Mutating a minibinder against a cysteine dioxygenase family protein

The site on this cysteine dioxygenase family protein, from an Alphaproteobacteria bacterium, posed a mixed chemical problem. Backbone groups needing hydrogen bonds lay beside oily side chains and charged loops, and a binder had to cover them while compensating for the water it displaced.

The target sequence was: MSDCTYDLLQLVADLRQITGEESDESRIVRRVAPLVRKFAETSRLVTETHDRHDESQGFTLHLLHEEPDHSNAVFLFAWLPGRGTPAHNHKTWGVVVGIEGEERETWWRRIDDGMRPGYAQLDRVSERRLTPGGISSFLSDDIHTVWNDTDSVSWSLHVYGRHINHTGRSEFDPVAKTEKAYVLNVE

The 63-residue starting binder was: MSAREILAKVKEYYEKRLGKVKVIFMFRQGNYYLVVFRSKDSKSRYLAIVNEEGNVVYEERLR

Computed backbone of the complex, before any changes:
Amino acid sequence: MSDCTYDLLQLVADLRQITGEESDESRIVRRVAPLVRKFAETSRLVTETHDRHDESQGFTLHLLHEEPDHSNAVFLFAWLPGRGTPAHNHKTWGVVVGIEGEERETWWRRIDDGMRPGYAQLDRVSERRLTPGGISSFLSDDIHTVWNDTDSVSWSLHVYGRHINHTGRSEFDPVAKTEKAYVLNVE
Amino acid sequence: MSAREILAKVKEYYEKRLGKVKVIFMFRQGNYYLVVFRSKDSKSRYLAIVNEEGNVVYEERLR
């Protein structure tokens, strides 16, 4: 490798180094975010097809890398038009970069004490859009909703401290005030 | 080669080895391409890194 590109193998190697050196999520995210941005700046989606068998989910997760213990996971997400997630956390740190198209993000704050099983009360904090090259990052307990409110498929690269089906994370219904386990289909 | 020609060459290479494949996506990464595809028979997914001549220089079976 003699050019100025930053590919998936280099990103994985740097993830291993950073997470081997740092244990604090905020420090990890600050070091990882510029690398994930560099990946997006030197990579361009040039061919895509979309598998429609995940219509009930509304988006497709393509796992590209994880360690044997499920750490340092890298996914590519494809978001169907008009579809998105419930409000959810990750129970790990995450860095997301827009690849193509746009996504809306709504950020929530949990305002109950977390001591009643199945119950959660959330306040809406903010909303913003993630565009190509844009970075969204978060820590274990941050809660957001992601929605593709456009008429075309959008793509984003997601880097997590651990494979998101292996963190014990939750989804939330802010209207019904519920919390339950959140597990996704992964390609 | 164009991205389309790269894709065709990679698909031909893997179909000789794995049977019919479906390319899921391809990224251009400088002078290389990252290609993710699925075997239709086994359902297994693969990641390949391909140079600008369409030759595979790295391959990994995904989960």

All structures and outcomes here were computed by a model, not measured in an experiment. Each round mutated the best design so far, called the reference. Initially, the binder's first strand paired with the target backbone between Arg44 and Thr49, while binder Phe25 and Phe27 both rested on target Leu76.

Round 1 combined Arg28→Met, Gly30→Pro, Ile49→Val and Leu62→Ile, and ranked far worse. Met28 kept the backbone bond to target Arg44, but the shorter Val49 lost target Leu9, and backbone bonds to target Thr47 and Thr49 disappeared. Pro30 touched target Thr5 and may have constrained the binder's loop, though no mutation could be blamed alone.

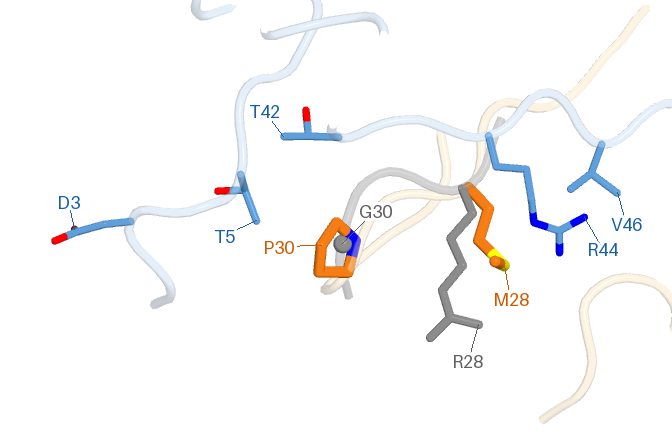
Arg28→Met and Gly30→Pro near target Thr5, Thr42 and Arg44, with old side chains gray, new ones orange and target residues blue. Throughout, dashed lines are the polar contacts of just the one model drawn; the text goes by what most predictions agree on, which may be fewer bonds.

In round 2, Arg28→Glu, Leu34→Arg, Leu47→Met and Leu62→Ile came out behind in the prediction. Glu28 gained a salt bridge with target Arg44, but Ile62 lost target Leu64, and the same two backbone bonds broke. The added charge pairing apparently could not offset the losses.

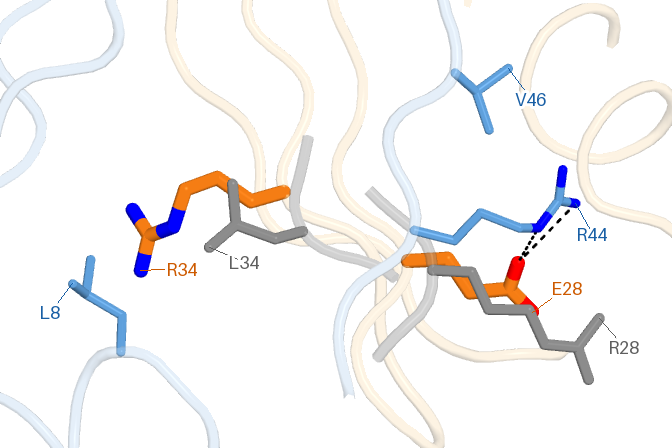
Arg28→Glu and Leu34→Arg beside target Leu8, Arg44 and Val46.

Round 3 introduced Ile24→Leu, Phe25→Met, Met26→Ser and Tyr58→Ser, giving what was expected to be a much weaker binder. The small, polar serines gave up packing on target Val46, Thr47 and Leu9, and the binder shifted position. Lost hydrophobic cover was a plausible cause.

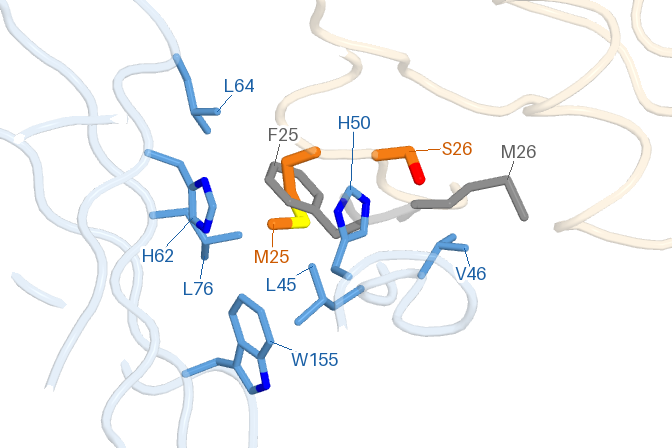
Phe25→Met and Met26→Ser among target Val46, His62, Leu76 and Trp155.

With Leu7→Phe, Arg28→Glu, Tyr32→Phe and Leu34→Phe, round 4 ranked worse. Glu28 again paired with target Arg44, while the bulkier Phe34 met target Asp7 instead of Leu8. The binder moved and lost backbone bonds to target Thr47 and Thr49, so the starting design remained the reference.

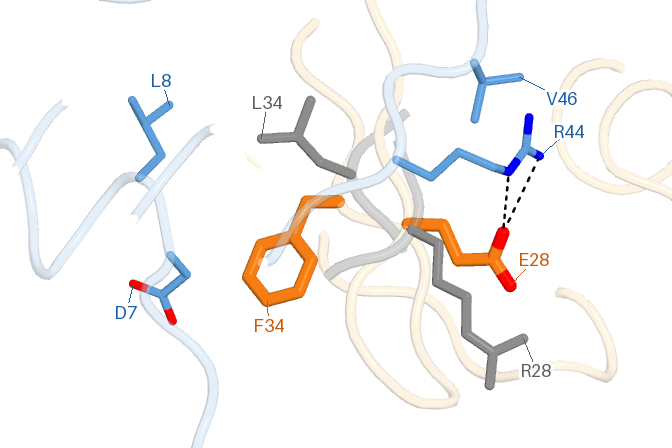
Arg28→Glu and Leu34→Phe near target Asp7, Leu8 and Arg44.

Round 5 made Phe25→Val, Phe27→Leu, Gln29→Asn and Arg45→Lys, which came out ahead in the prediction and became the reference. Val25 still touched target His62 and Trp155, Leu27 traded target Leu76 and Ile99 for Phe39, and Lys45 kept hold of target Glu187. Gln29 had hydrogen bonded only to target Ser43, whereas the shorter Asn29 also bonded to target Thr42 and the Tyr6 backbone. Binder Gly30 gained a backbone bond to that threonine too. Smaller side chains may have let the strand settle closer, although the credit belonged to the set.

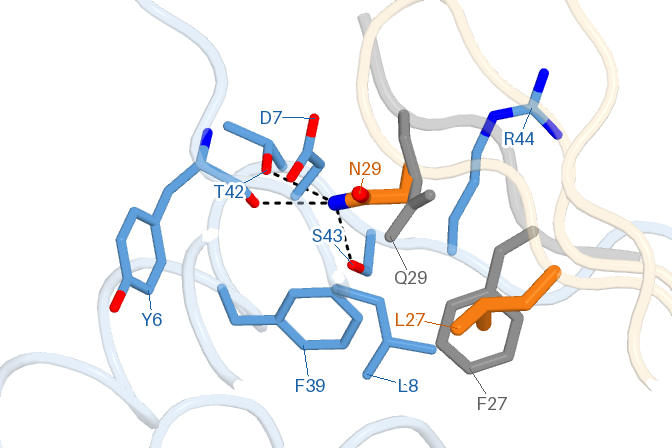
Gln29→Asn and Phe27→Leu among target Tyr6, Phe39, Thr42 and Ser43.

Round 6 tried Ile24→Lys, Arg28→Lys, Leu47→Asn and Arg63→Trp, a combination computed to be unfavorable. Lys24 formed salt bridges with target Asp51 and Glu187, Asn47 bonded to the target Leu64 backbone, and Trp63 lay against target Leu63 and Val186. Lys28 lost packing on target Arg44, but these mostly added contacts did not explain the decline.

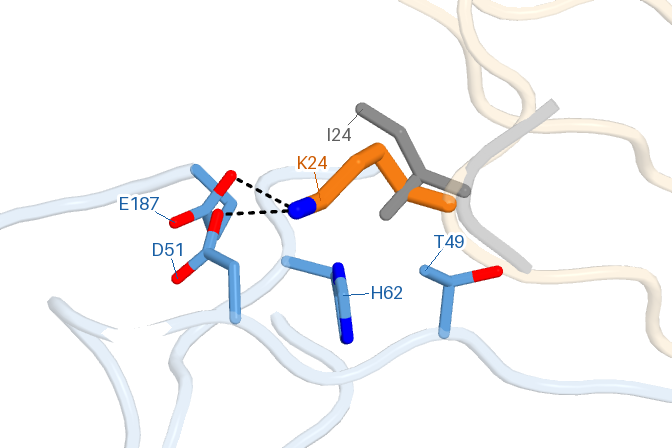
Ile24→Lys with target Thr49, Asp51, His62 and Glu187.

Ile24→Lys alone, in round 7, ranked better and was carried forward. Lysine kept the backbone bond to target Thr49 and reached target Glu187, offering both a hydrocarbon stem for packing and a positive tip for a salt bridge. This suggested that its companions had caused the previous setback.

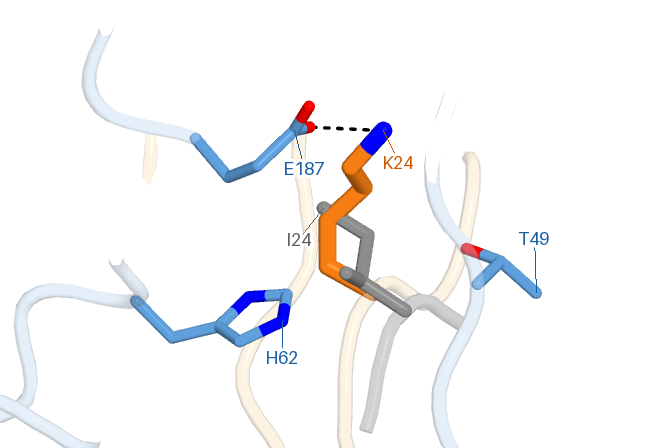
Ile24→Lys beside target Thr49, His62 and Glu187.

Round 8 tested Lys24→Leu and ranked about the same, so lysine stayed. Leucine lost the salt bridge and the backbone bond but still leaned on target Glu187. Reaching that residue, which isoleucine had not done, may therefore have mattered more than carrying a charge.

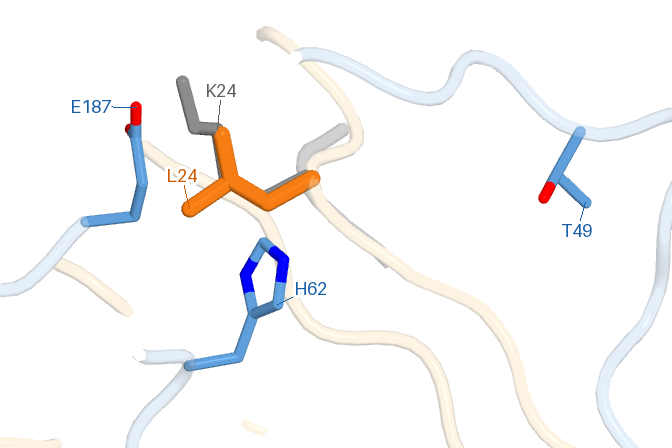
Lys24→Leu beside target Thr49, His62 and Glu187.

After Leu27→Gln, Arg28→His, Asn31→Gln and Tyr58→Trp in round 9, the design was far less likely to bind, by the model. Leu27 had rested against target Ser43 and Arg44, and Tyr58 against target Leu9. The mutant could not be placed reliably, leaving no new contacts to interpret.

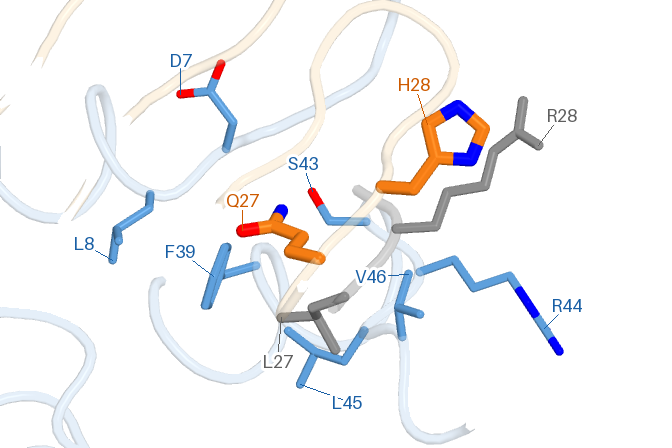
Leu27→Gln and Arg28→His with target Phe39, Ser43, Arg44 and Leu45.

Round 10 brought Val25→Asn, Asn31→Ser, Glu60→Tyr and Leu62→Trp, and fell far behind in the prediction. Asn25 set a polar amide against target His62 and Trp155, where shedding water was probably costlier than for valine. Tyr60 also lost glutamate's hydrogen bond to target His65, and binder Lys45 lost its bond to target Glu187.

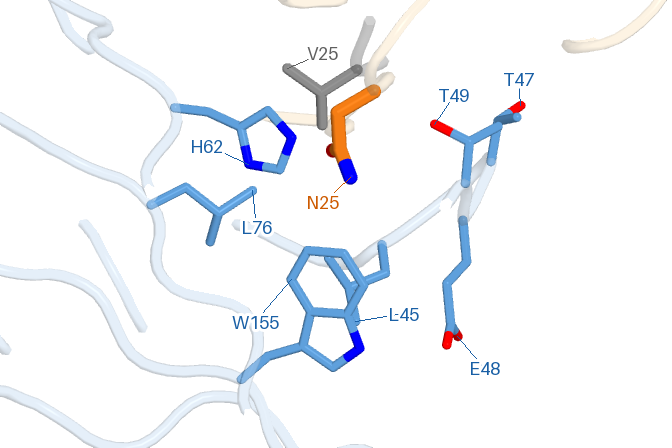
Val25→Asn among target Leu45, His62, Leu76 and Trp155.

Lys22→Arg, in round 11, left the ranking essentially unchanged and was not kept. Lysine had only grazed target Thr49, and arginine merely brushed the same loop, consistent with a position at the edge of the interface.

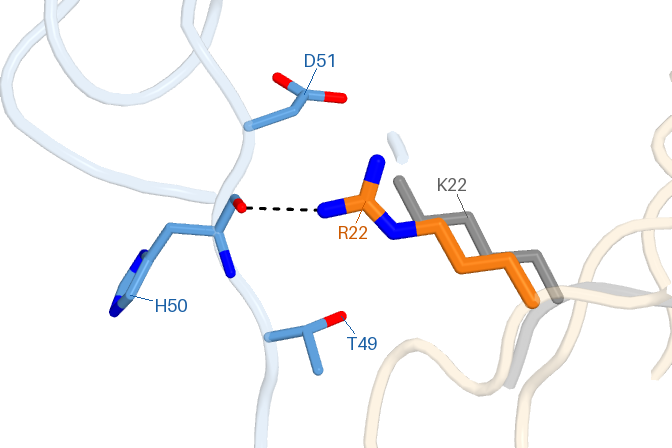
Lys22→Arg near target Thr49, His50 and Asp51.

Round 12 made Asn29→Tyr, which was computed to be strongly unfavorable. Tyrosine still lay against target Asp7 and Phe39 but lost the hydrogen bonds to target Tyr6, Thr42 and Ser43. As a lone mutation, it gave good grounds to infer that this spot suited a compact amide, whose bonding geometry a large ring could not reproduce.

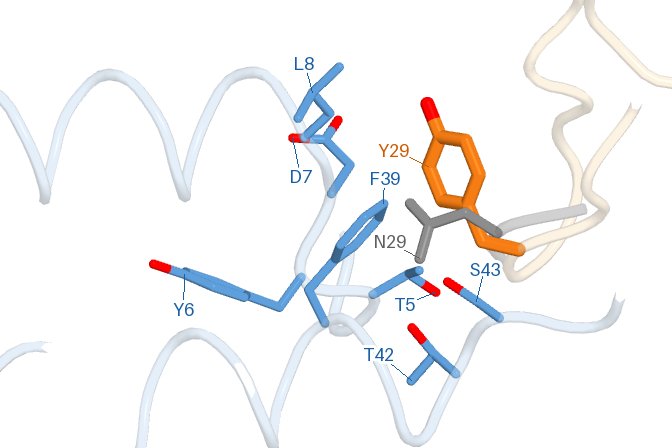
Asn29→Tyr among target Tyr6, Asp7, Phe39, Thr42 and Ser43.

In round 13, Lys24→Arg, Val25→Ile, Arg38→Asn and Arg63→Ala ranked level with the reference and were set aside. Arg24 preserved the salt bridge to target Glu187, Ile25 added packing on target Leu45, Leu76 and Trp155, and Ala63 lost target Glu66. Gains and losses may have cancelled.

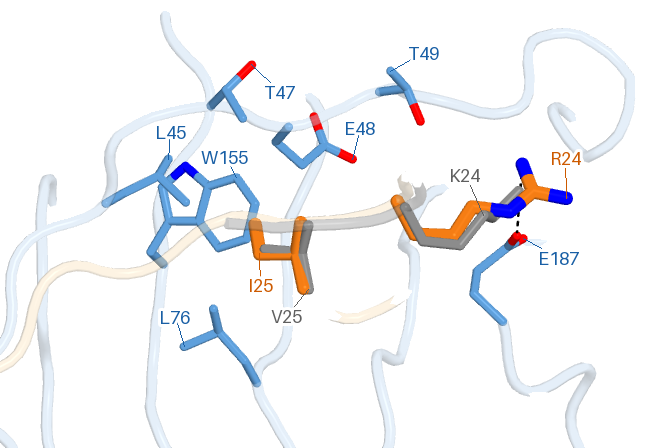
Lys24→Arg and Val25→Ile with target Leu45, Leu76, Trp155 and Glu187.

Round 14 tried Lys40→Leu, which was computed to be neutral and was not retained. Neither side chain made lasting contact with the target from this binder loop.

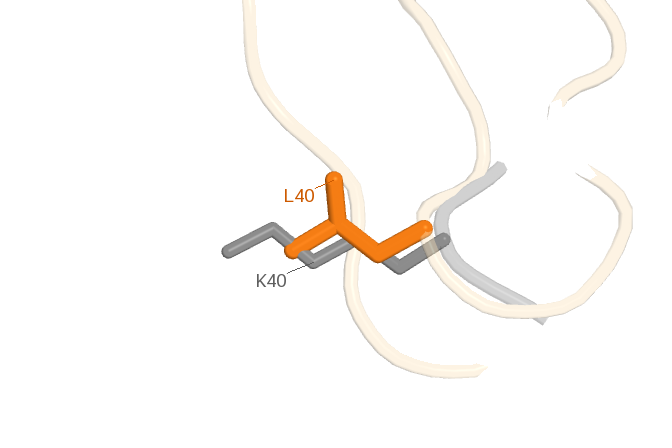
Lys40→Leu, with no target residue close enough to draw.

Round 15 combined Lys22→Arg, Lys24→Leu, Tyr32→Gln and Glu60→Ser; the result was expected to be a stronger binder and became the reference. Leu24 kept only packing on target Glu187, Arg22 approached the like-charged target Arg52, Gln32 skimmed target Asp7, and Ser60 lost target His65. Those contacts did not explain the gain. It may have been indirect, since binder Val25 regained target Leu76 and Trp155, and binder Leu27 regained target Phe39.

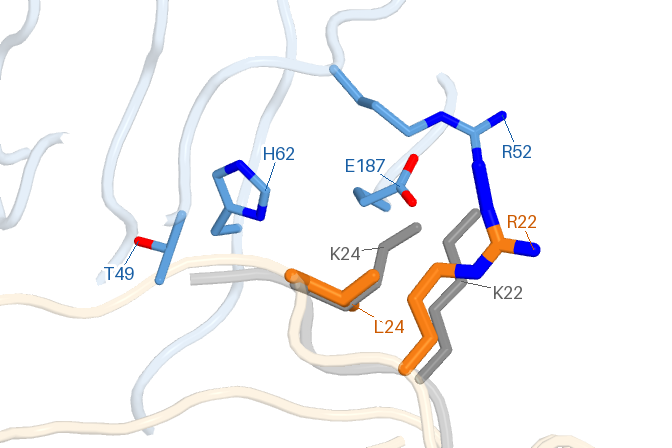
Lys24→Leu and Lys22→Arg near target Thr49, Arg52, His62 and Glu187.

Ala3→Gly, Leu27→Tyr, Tyr33→Ile and Arg38→Ala, in round 16, ranked far worse. Tyr27 reached beyond leucine to target Leu76 and Ile99, but binder Val25 lost that same Leu76, and Ile33 gave up tyrosine's contact with target Val46. The ring at position 27 may have crowded its neighbor, and glycine may have loosened the binder's helix.

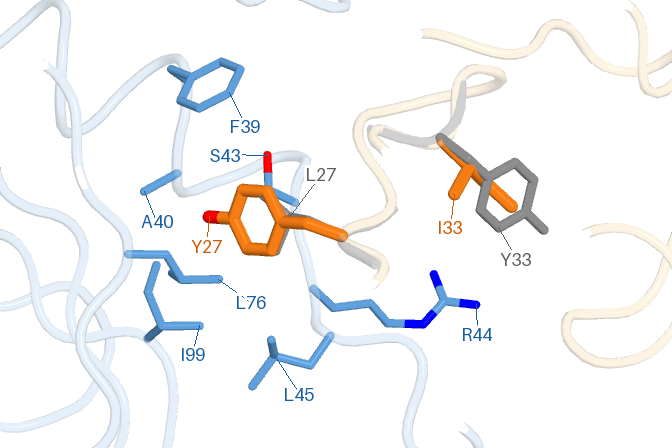
Leu27→Tyr and Tyr33→Ile with target Phe39, Leu45, Leu76 and Ile99.

The best design overall came from round 15 and ranked far better than the start. It carried Lys22→Arg, Ile24→Leu, Phe25→Val, Phe27→Leu, Gln29→Asn, Tyr32→Gln, Arg45→Lys and Glu60→Ser, and its interface was predicted with confidence.

Its sequence was: MSAREILAKVKEYYEKRLGKVRVLVMLRNGNQYLVVFRSKDSKSKYLAIVNEEGNVVYESRLR

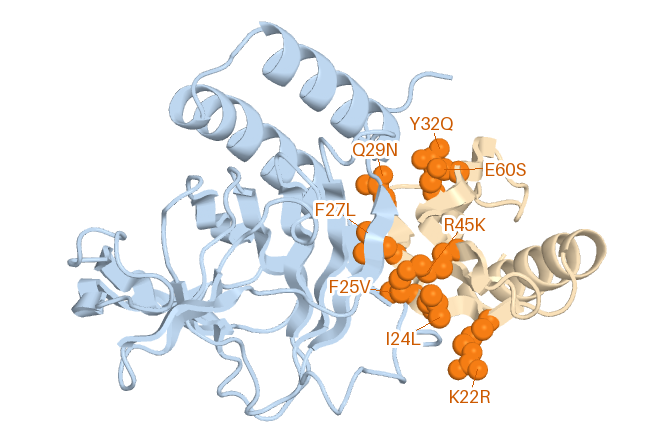
The final complex, with the target pale blue, the binder pale orange and side chains that differ from the start as orange spheres.

The predictions favored a binder whose backbone at positions 26, 28 and 30 paired with target Val46, Arg44 and Thr42. The clearest side-chain preference was for asparagine at binder position 29, bonding to target Tyr6, Thr42 and Ser43. At position 24, either lysine or leucine served to reach target Glu187. Evidence from grouped mutations pointed to modest aliphatic side chains at 25 and 27, facing target Trp155 and Phe39 respectively. It also supported keeping binder Met26 and Tyr33 over target Val46, and binder Ile49 and Tyr58 over target Leu9. The predictions disfavored tyrosine at 29 and, less certainly, polar replacements at 25 through 27, as well as combinations that gained a salt bridge while sacrificing packing and backbone pairing.